Mutating a nanobody against Elongin-B

The target was Elongin-B: MTQSYQDVFLMIRRHKTTIFTDAKESSTVFELKRIVEGILKRPPDEQRLYKDKQLLDEDGKTLGECGFTSQTARPQAPATVVLDLYS

The starting nanobody, numbered sequentially along its chain: QVQLVESGGGLVQPGGSLRLSCAASGSTYPMDEMGWYRQAPGEQRESVASMDSGGRTKYADSVKGRFTISRDNAKNTVALQMNSLKPEDTAVYYCHALSRIGSIWILYWGQGTQVTVSS

Predicted starting complex, target first:
């Protein structure tokens, strides 16, 4: 895997499932929810994403604005995003 | 959705044997890797054995020659035959499975099953 200055590496956890993926710091929360949708087949409006127990409640915010940085979210030590699903 | 369910744990005397089994429900094709981790109280989780979809195996040095991993790809199950058990094998054993989609990795875990080796 190749890391750039703007890549963040994420561990998205829900129940007994962990998704390891990369994204750009400039990617939005909504775009991250689209990645989750492709894997788990649940639309963004059924998803809640959390960083450090704080709900990421603005879909238009970038991951960088939410505090994910390429220095702290590395391939060997990805940042954690907790996923909750509801209907 | 993929779920892993372990079975076969229990209490056994030193020198005894147990067979652990794990089924991956919700998947229509074999996982890229399936295997077992274990964690004893106060210790870090350690890899015990794994097998990829082509049958390549890996074993921790501490279990080589005593444990045998096997898979049934048609049933999407993995098993761990544990022979010559020692008190130091006491741990919660977790089934895991790994799937890859391009650059994305998906790791699944079971709930764990207790293995206790004691007289």
């Amino acid at each position: 895997m190749t890391q750039s200055y703007q890549d963040v590496f994420l561990m998205i956890r829900r129940h007994k499932t962990t998704i390891f993926t990369d994204a750009k710091e400039s990617s939005t929360v909504f775009e991250l929810k689209r990645i989750v949708e492709g894997i788990l087949k649940r639309p963004p409006d059924e998803q809640r994403l959390y960083k450090d127990k704080q709900l990421l409640d603005e879909d238009g915010k970038t991951l960088g604005e939410c505090g994910f940085t390429s220095q702290t979210a590395r391939p060997q030590a990805p940042a954690t995003v907790v996923l909750d699903l509801y209907s | 959705q993929v779920q892993l369910v372990e079975s076969g744990g229990g209490l056994v005397q030193p020198g005894g044997s147990l067979r652990l089994s794990c089924a991956a429900s919700g998947s229509t094709y074999p996982m890229d890797e399936m295997g077992w981790y274990r964690q004893a109280p106060g210790e870090q989780r350690e890899s015990v054995a794994s097998m990829d979809s082509g049958g390549r195996t890996k074993y921790a040095d501490s279990v080589k020659g005593r444990f045998t991993i096997s898979r049934d790809n048609a049933k999407n199950t993995v098993a761990l035959q544990m022979n010559s058990l020692k008190p130091e094998d006491t741990a919660v054993y977790y089934c895991h499975a790994l799937s890859r989609i391009g650059s994305i990795w998906i790791l699944y875990w079971g709930q764990g099953t207790q293995v206790t080796v004691s007289s």

All structures and effects on binding described here were a prediction model's presumably reasonable guesses, and none was measured.

Following the first mutations, I to M at position 106 and L to P at position 107, predicted binding was greatly reduced. In the binder's CDR3 loop, I106 had packed against target I19 and I39, and the L107 backbone had hydrogen-bonded to target T18. The variant could not be docked with any confidence. Proline lacks an amide hydrogen and may have disrupted the backbone pairing, though methionine could have shared the blame.

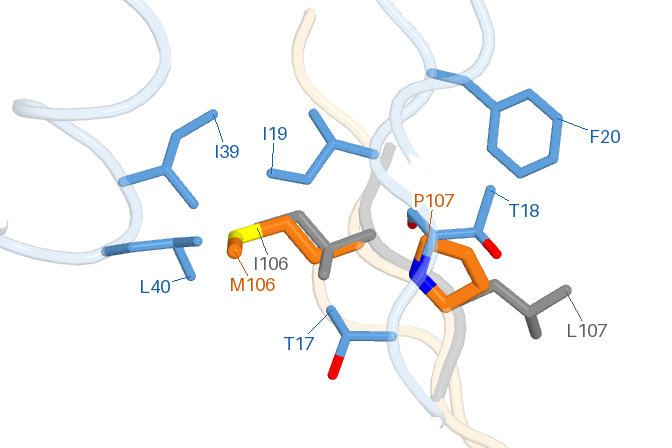
L to P at 107 and I to M at 106, overlaid on the earlier pose, with old side chains gray, new ones orange and target residues, including T18, I19 and I39, blue. Dashes in these pictures mark polar contacts in a single prediction; the text goes by what most predictions agree on, which may be fewer bonds.

The next step tried S to R at position 103 with I to V at position 106, and modelled binding rose. The serine had only grazed target F20 and D22, whereas the longer, positively charged arginine made a salt bridge with D22. Valine kept the hydrophobic packing on I19 and I39. The salt bridge was the likelier source of the gain, although neither mutation was tested alone. Both entered the parent sequence, the best design so far.

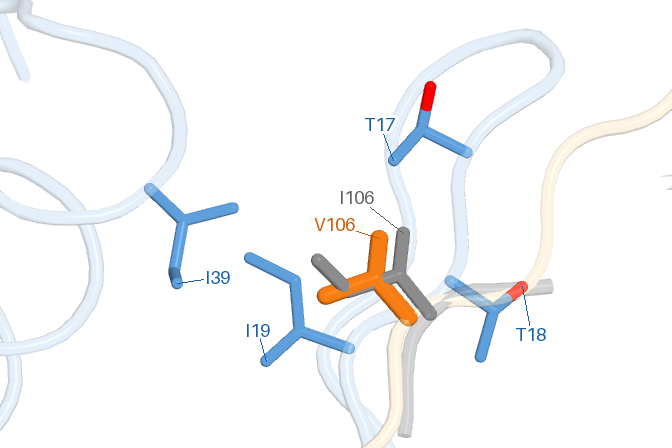
I to V at 106, beside target I19 and I39.

The variant carrying I to A at position 104 and Y to I at position 108 was predicted to bind more tightly than the parent sequence. Binder I104 had packed on target T21 and I39, which alanine merely brushed, along with I19 and F20. Likewise, Y108 had rested on target T17, while isoleucine made only glancing contact with K16 and T17. Thinner contacts offered no obvious explanation for the gain, but both mutations were carried forward.

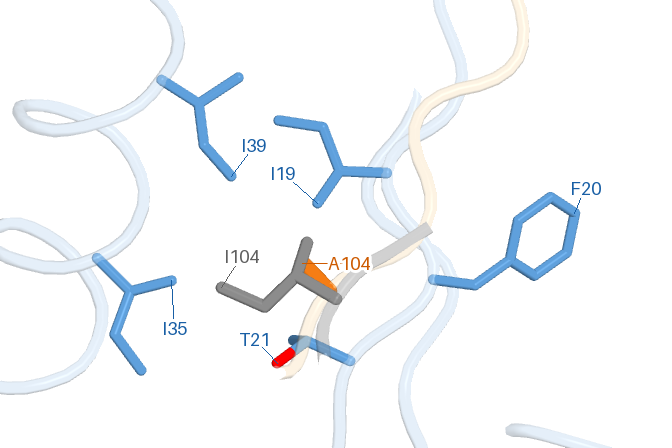
I to A at 104, among target I19, F20, T21, I35 and I39.

Introduced together, A to L at position 104 and I to E at position 108 lowered the computed affinity. Leucine restored packing on target T21 and I39, and glutamate both lay against T17 and hydrogen-bonded to it. Leucine's shape or the cost of stripping water from a carboxylate might have outweighed these additions, but the contacts did not settle it. The pair was dropped.

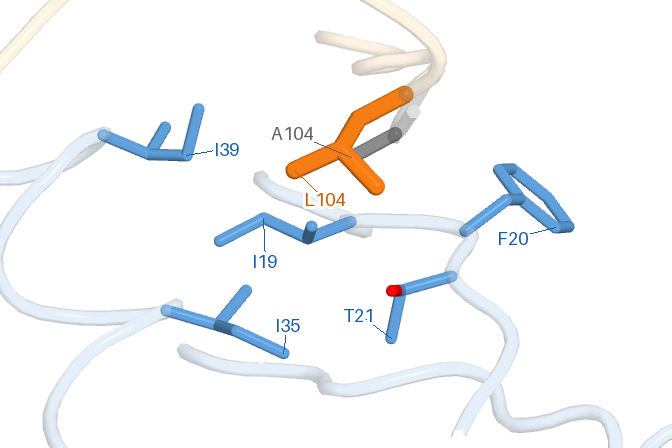
A to L at 104, with target T21, I39 and their neighbours.

After W to M at position 105, predicted binding was essentially unaltered. Tryptophan had packed against the ring of target F20 and formed a backbone hydrogen bond with the same residue. Methionine kept the bond and gave up the packing, suggesting that the main chain mattered more here than the indole. The parent sequence retained W105.

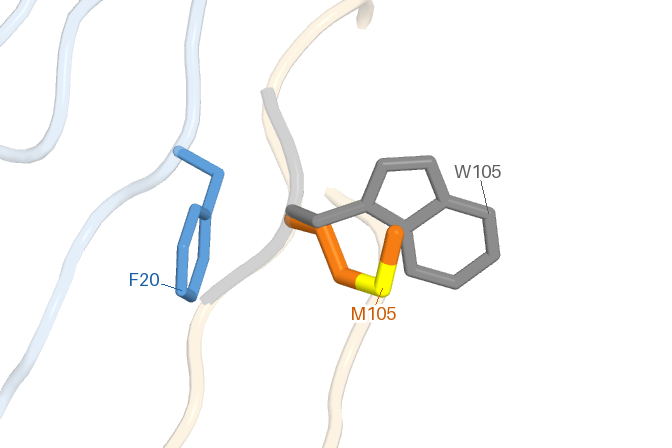
W to M at 105, next to target F20.

When A to R at position 104 was tried, modelled binding dropped steeply. Alanine had sat lightly against target I19, F20, T21 and I39, and with arginine no reliable complex emerged. A long, charged side chain was probably hard to accommodate on this largely nonpolar patch between the target's strand and helix. Alanine stayed.

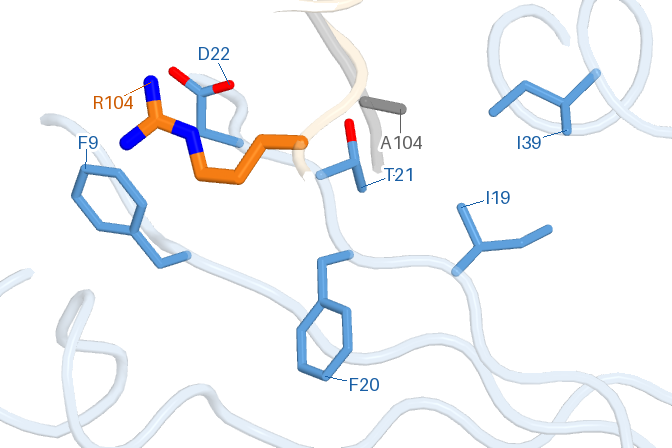
A to R at 104, with target F9, I19, F20, T21, D22 and I39.

The variant with L to I at position 107 and I to A at position 108 was expected to bind less tightly than the parent sequence. By this stage L107 also packed on target F20, and isoleucine lost that contact while preserving the backbone bond to T18. Alanine, like the isoleucine it replaced, hardly reached K16 and T17. The lost packing was a plausible cost, and a new contact between binder T28 and target K41 evidently did not compensate. Neither mutation was kept.

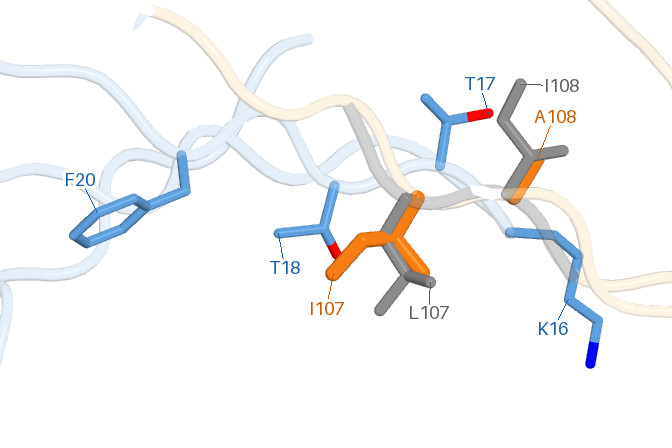
L to I at 107 and I to A at 108, along target K16, T17, T18 and F20.

On its own, I to Q at position 108 left the computed affinity about where it was. Glutamine settled against target T17, which isoleucine had only skimmed. The position apparently accepted a neutral polar side chain as readily as a hydrophobic one, and closer contact with T17 brought little. I108 remained.

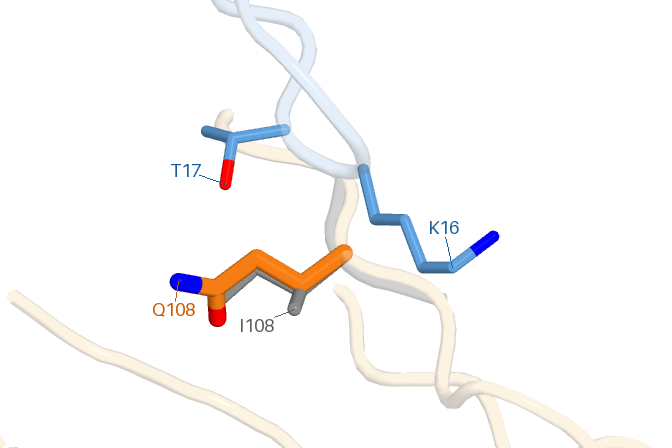
I to Q at 108, near target K16 and T17.

Following R to V at position 103 and A to P at position 104, predicted binding was severely reduced. The parent sequence had the salt bridge to target D22 and the light contacts of A104, whereas the variant had no dependable binding mode. Valine could not pair with a carboxylate, and proline would have constrained the backbone just before the stretch bonded to the target. Either could have done the damage, and both were discarded.

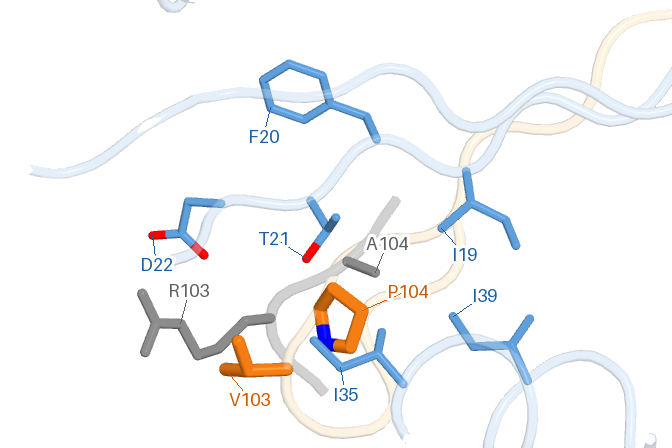
R to V at 103 and A to P at 104, with target T21, D22, I39 and nearby residues.

The following step tried W to H at position 105 with L to W at position 107, and modelled binding fell. The backbone hydrogen bonds to target F20 and T18 survived, but neither new ring packed on F20 as the old side chains had. Since methionine at 105 had shed that packing harmlessly, suspicion fell on position 107, or on leaving F20 uncovered from both positions at once. The parent sequence stood.

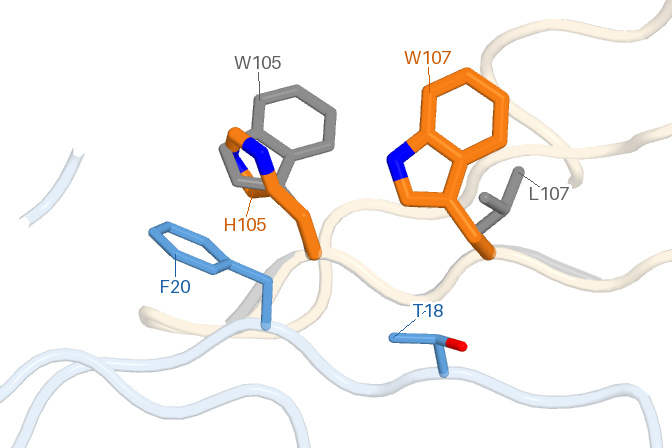
W to H at 105 and L to W at 107, facing target T18 and F20.

With W to Q at position 105, the binder was predicted to hold the target about as tightly as the parent sequence did. Glutamine behaved like methionine, keeping the backbone bond to target F20 without the side-chain packing. That such different residues served equally well again pointed to the main chain. The mutation was not adopted.

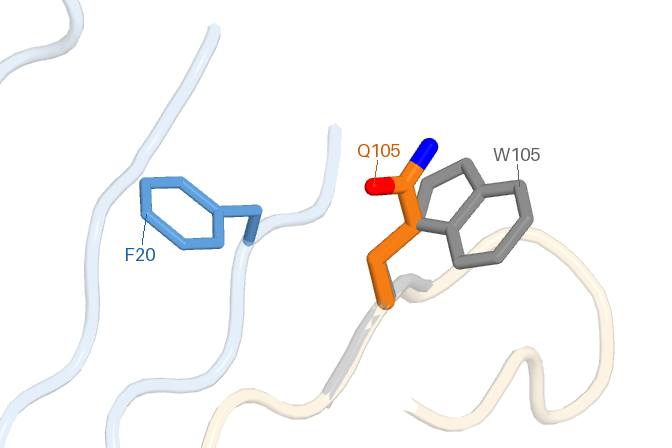
W to Q at 105, beside target F20.

Combined in the binder, A to P at position 104 and L to E at position 107 badly compromised the computed affinity. Proline packed on target I19, T21 and I39, more closely than alanine had, but binder I101 lost its hold on I39. Glutamate kept the backbone bond to T18 without leucine's packing on F20. Losses at two separate places hinted at a distorted loop, though this step could not tell the mutations apart. The variant was set aside.

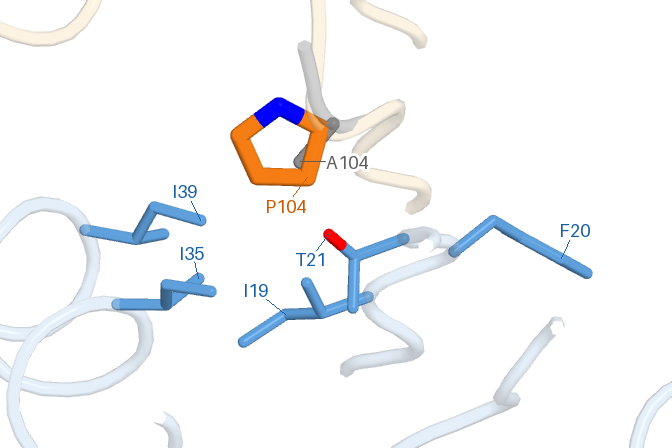
A to P at 104, against target I19, T21 and I39.

After V to T at position 106, predicted binding was sharply reduced. Valine had packed on target I19 and I39, but with threonine the binder shifted on the target and the residue only grazed F20. The two side chains have nearly the same shape, with a hydroxyl replacing a methyl, so the likely problem was a polar group between hydrophobic isoleucines. Valine was retained.

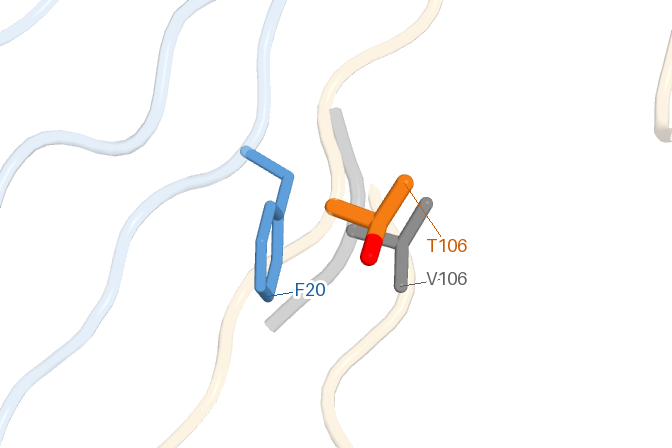
V to T at 106, with the old binder overlaid on the new pose and target F20 shown.

L to E at position 107 was then tried alone, and modelled binding rose. Like leucine, glutamate made the backbone bond to target T18 and packed on F20, presumably through its methylene groups. No new salt bridge appeared, so the contacts left the gain unexplained. The result did implicate proline at 104, alone or in combination, in the earlier loss with this same glutamate. E107 joined the parent sequence.

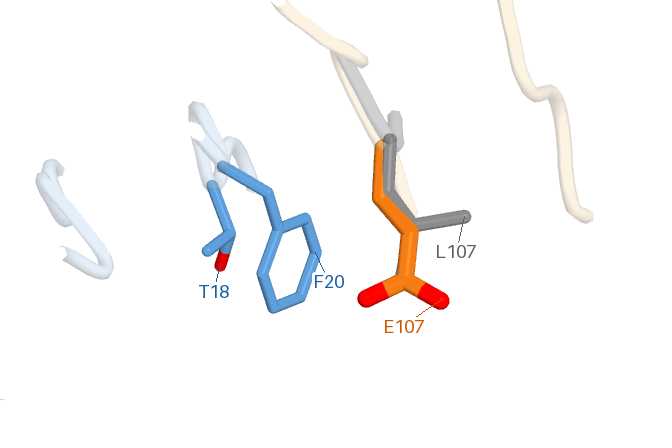
L to E at 107, with target T18 and F20.

The variant with Y to L at position 29 and A to I at position 104 was expected to bind about as tightly as the parent sequence. In the binder's CDR1, residue 29 only brushed target I39 either way. Isoleucine at 104 added I35 to alanine's faint contacts without packing firmly. Its return suggested that small size was not essential there. Neither mutation was taken up.

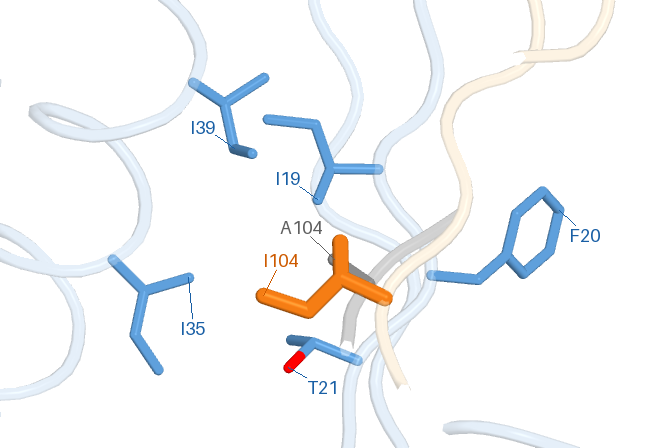
A to I at 104, among target I19, F20, T21, I35 and I39.

Introduced as a pair, E to T at position 33 and I to Y at position 108 roughly conserved the computed affinity. Residue 33, in CDR1, had no persistent target contact before or after. Tyrosine regained its packing on target T17, and elsewhere binder V106 picked up packing on I19 while W105 lost it on F20. These small exchanges may have cancelled out, and the parent sequence was unchanged.

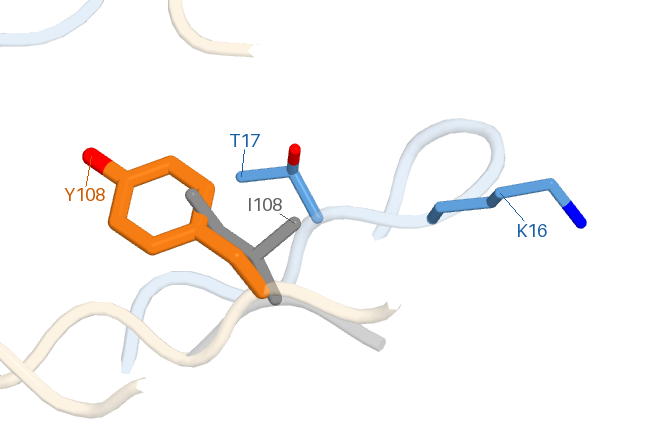
I to Y at 108, near target K16 and T17.

The best design overall carried R103, A104, V106, E107 and I108. Its interface was modelled confidently, and it was predicted to bind far better than the starting nanobody.

Its sequence was: QVQLVESGGGLVQPGGSLRLSCAASGSTYPMDEMGWYRQAPGEQRESVASMDSGGRTKYADSVKGRFTISRDNAKNTVALQMNSLKPEDTAVYYCHALSRIGRAWVEIWGQGTQVTVSS

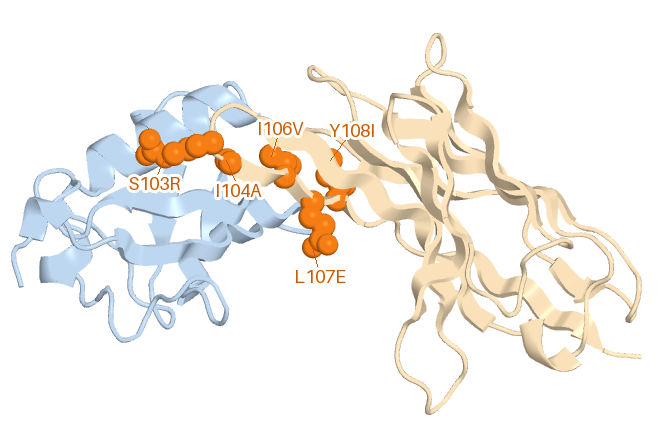
The final complex, with the target pale blue, the binder pale orange and side chains differing from the start as orange spheres.

Against Elongin-B, the predictions favored a CDR3 running alongside the target's strand, with backbone hydrogen bonds from binder 105 to F20, 107 to T18 and framework W109 to K16 in the adjoining loop. They favored hydrophobic side chains against the helix residue I39, supplied by I101 and V106, and an arginine at 103 to pair with target D22. At 107, the preferred side chains lay against F20, glutamate doing better than leucine.

Positions 105 and 108 were more forgiving, with tryptophan, methionine or glutamine serving at the former, and isoleucine, glutamine or tyrosine at the latter. Position 104 suited alanine and appeared to tolerate isoleucine, but extra packing there or at 108 was no guide to better predicted binding. The clearest things to avoid were arginine at 104 and even a small polar substitution at 106. Proline at 104 or 107 was also disfavored, since every variant containing it fared far worse, although always alongside another mutation.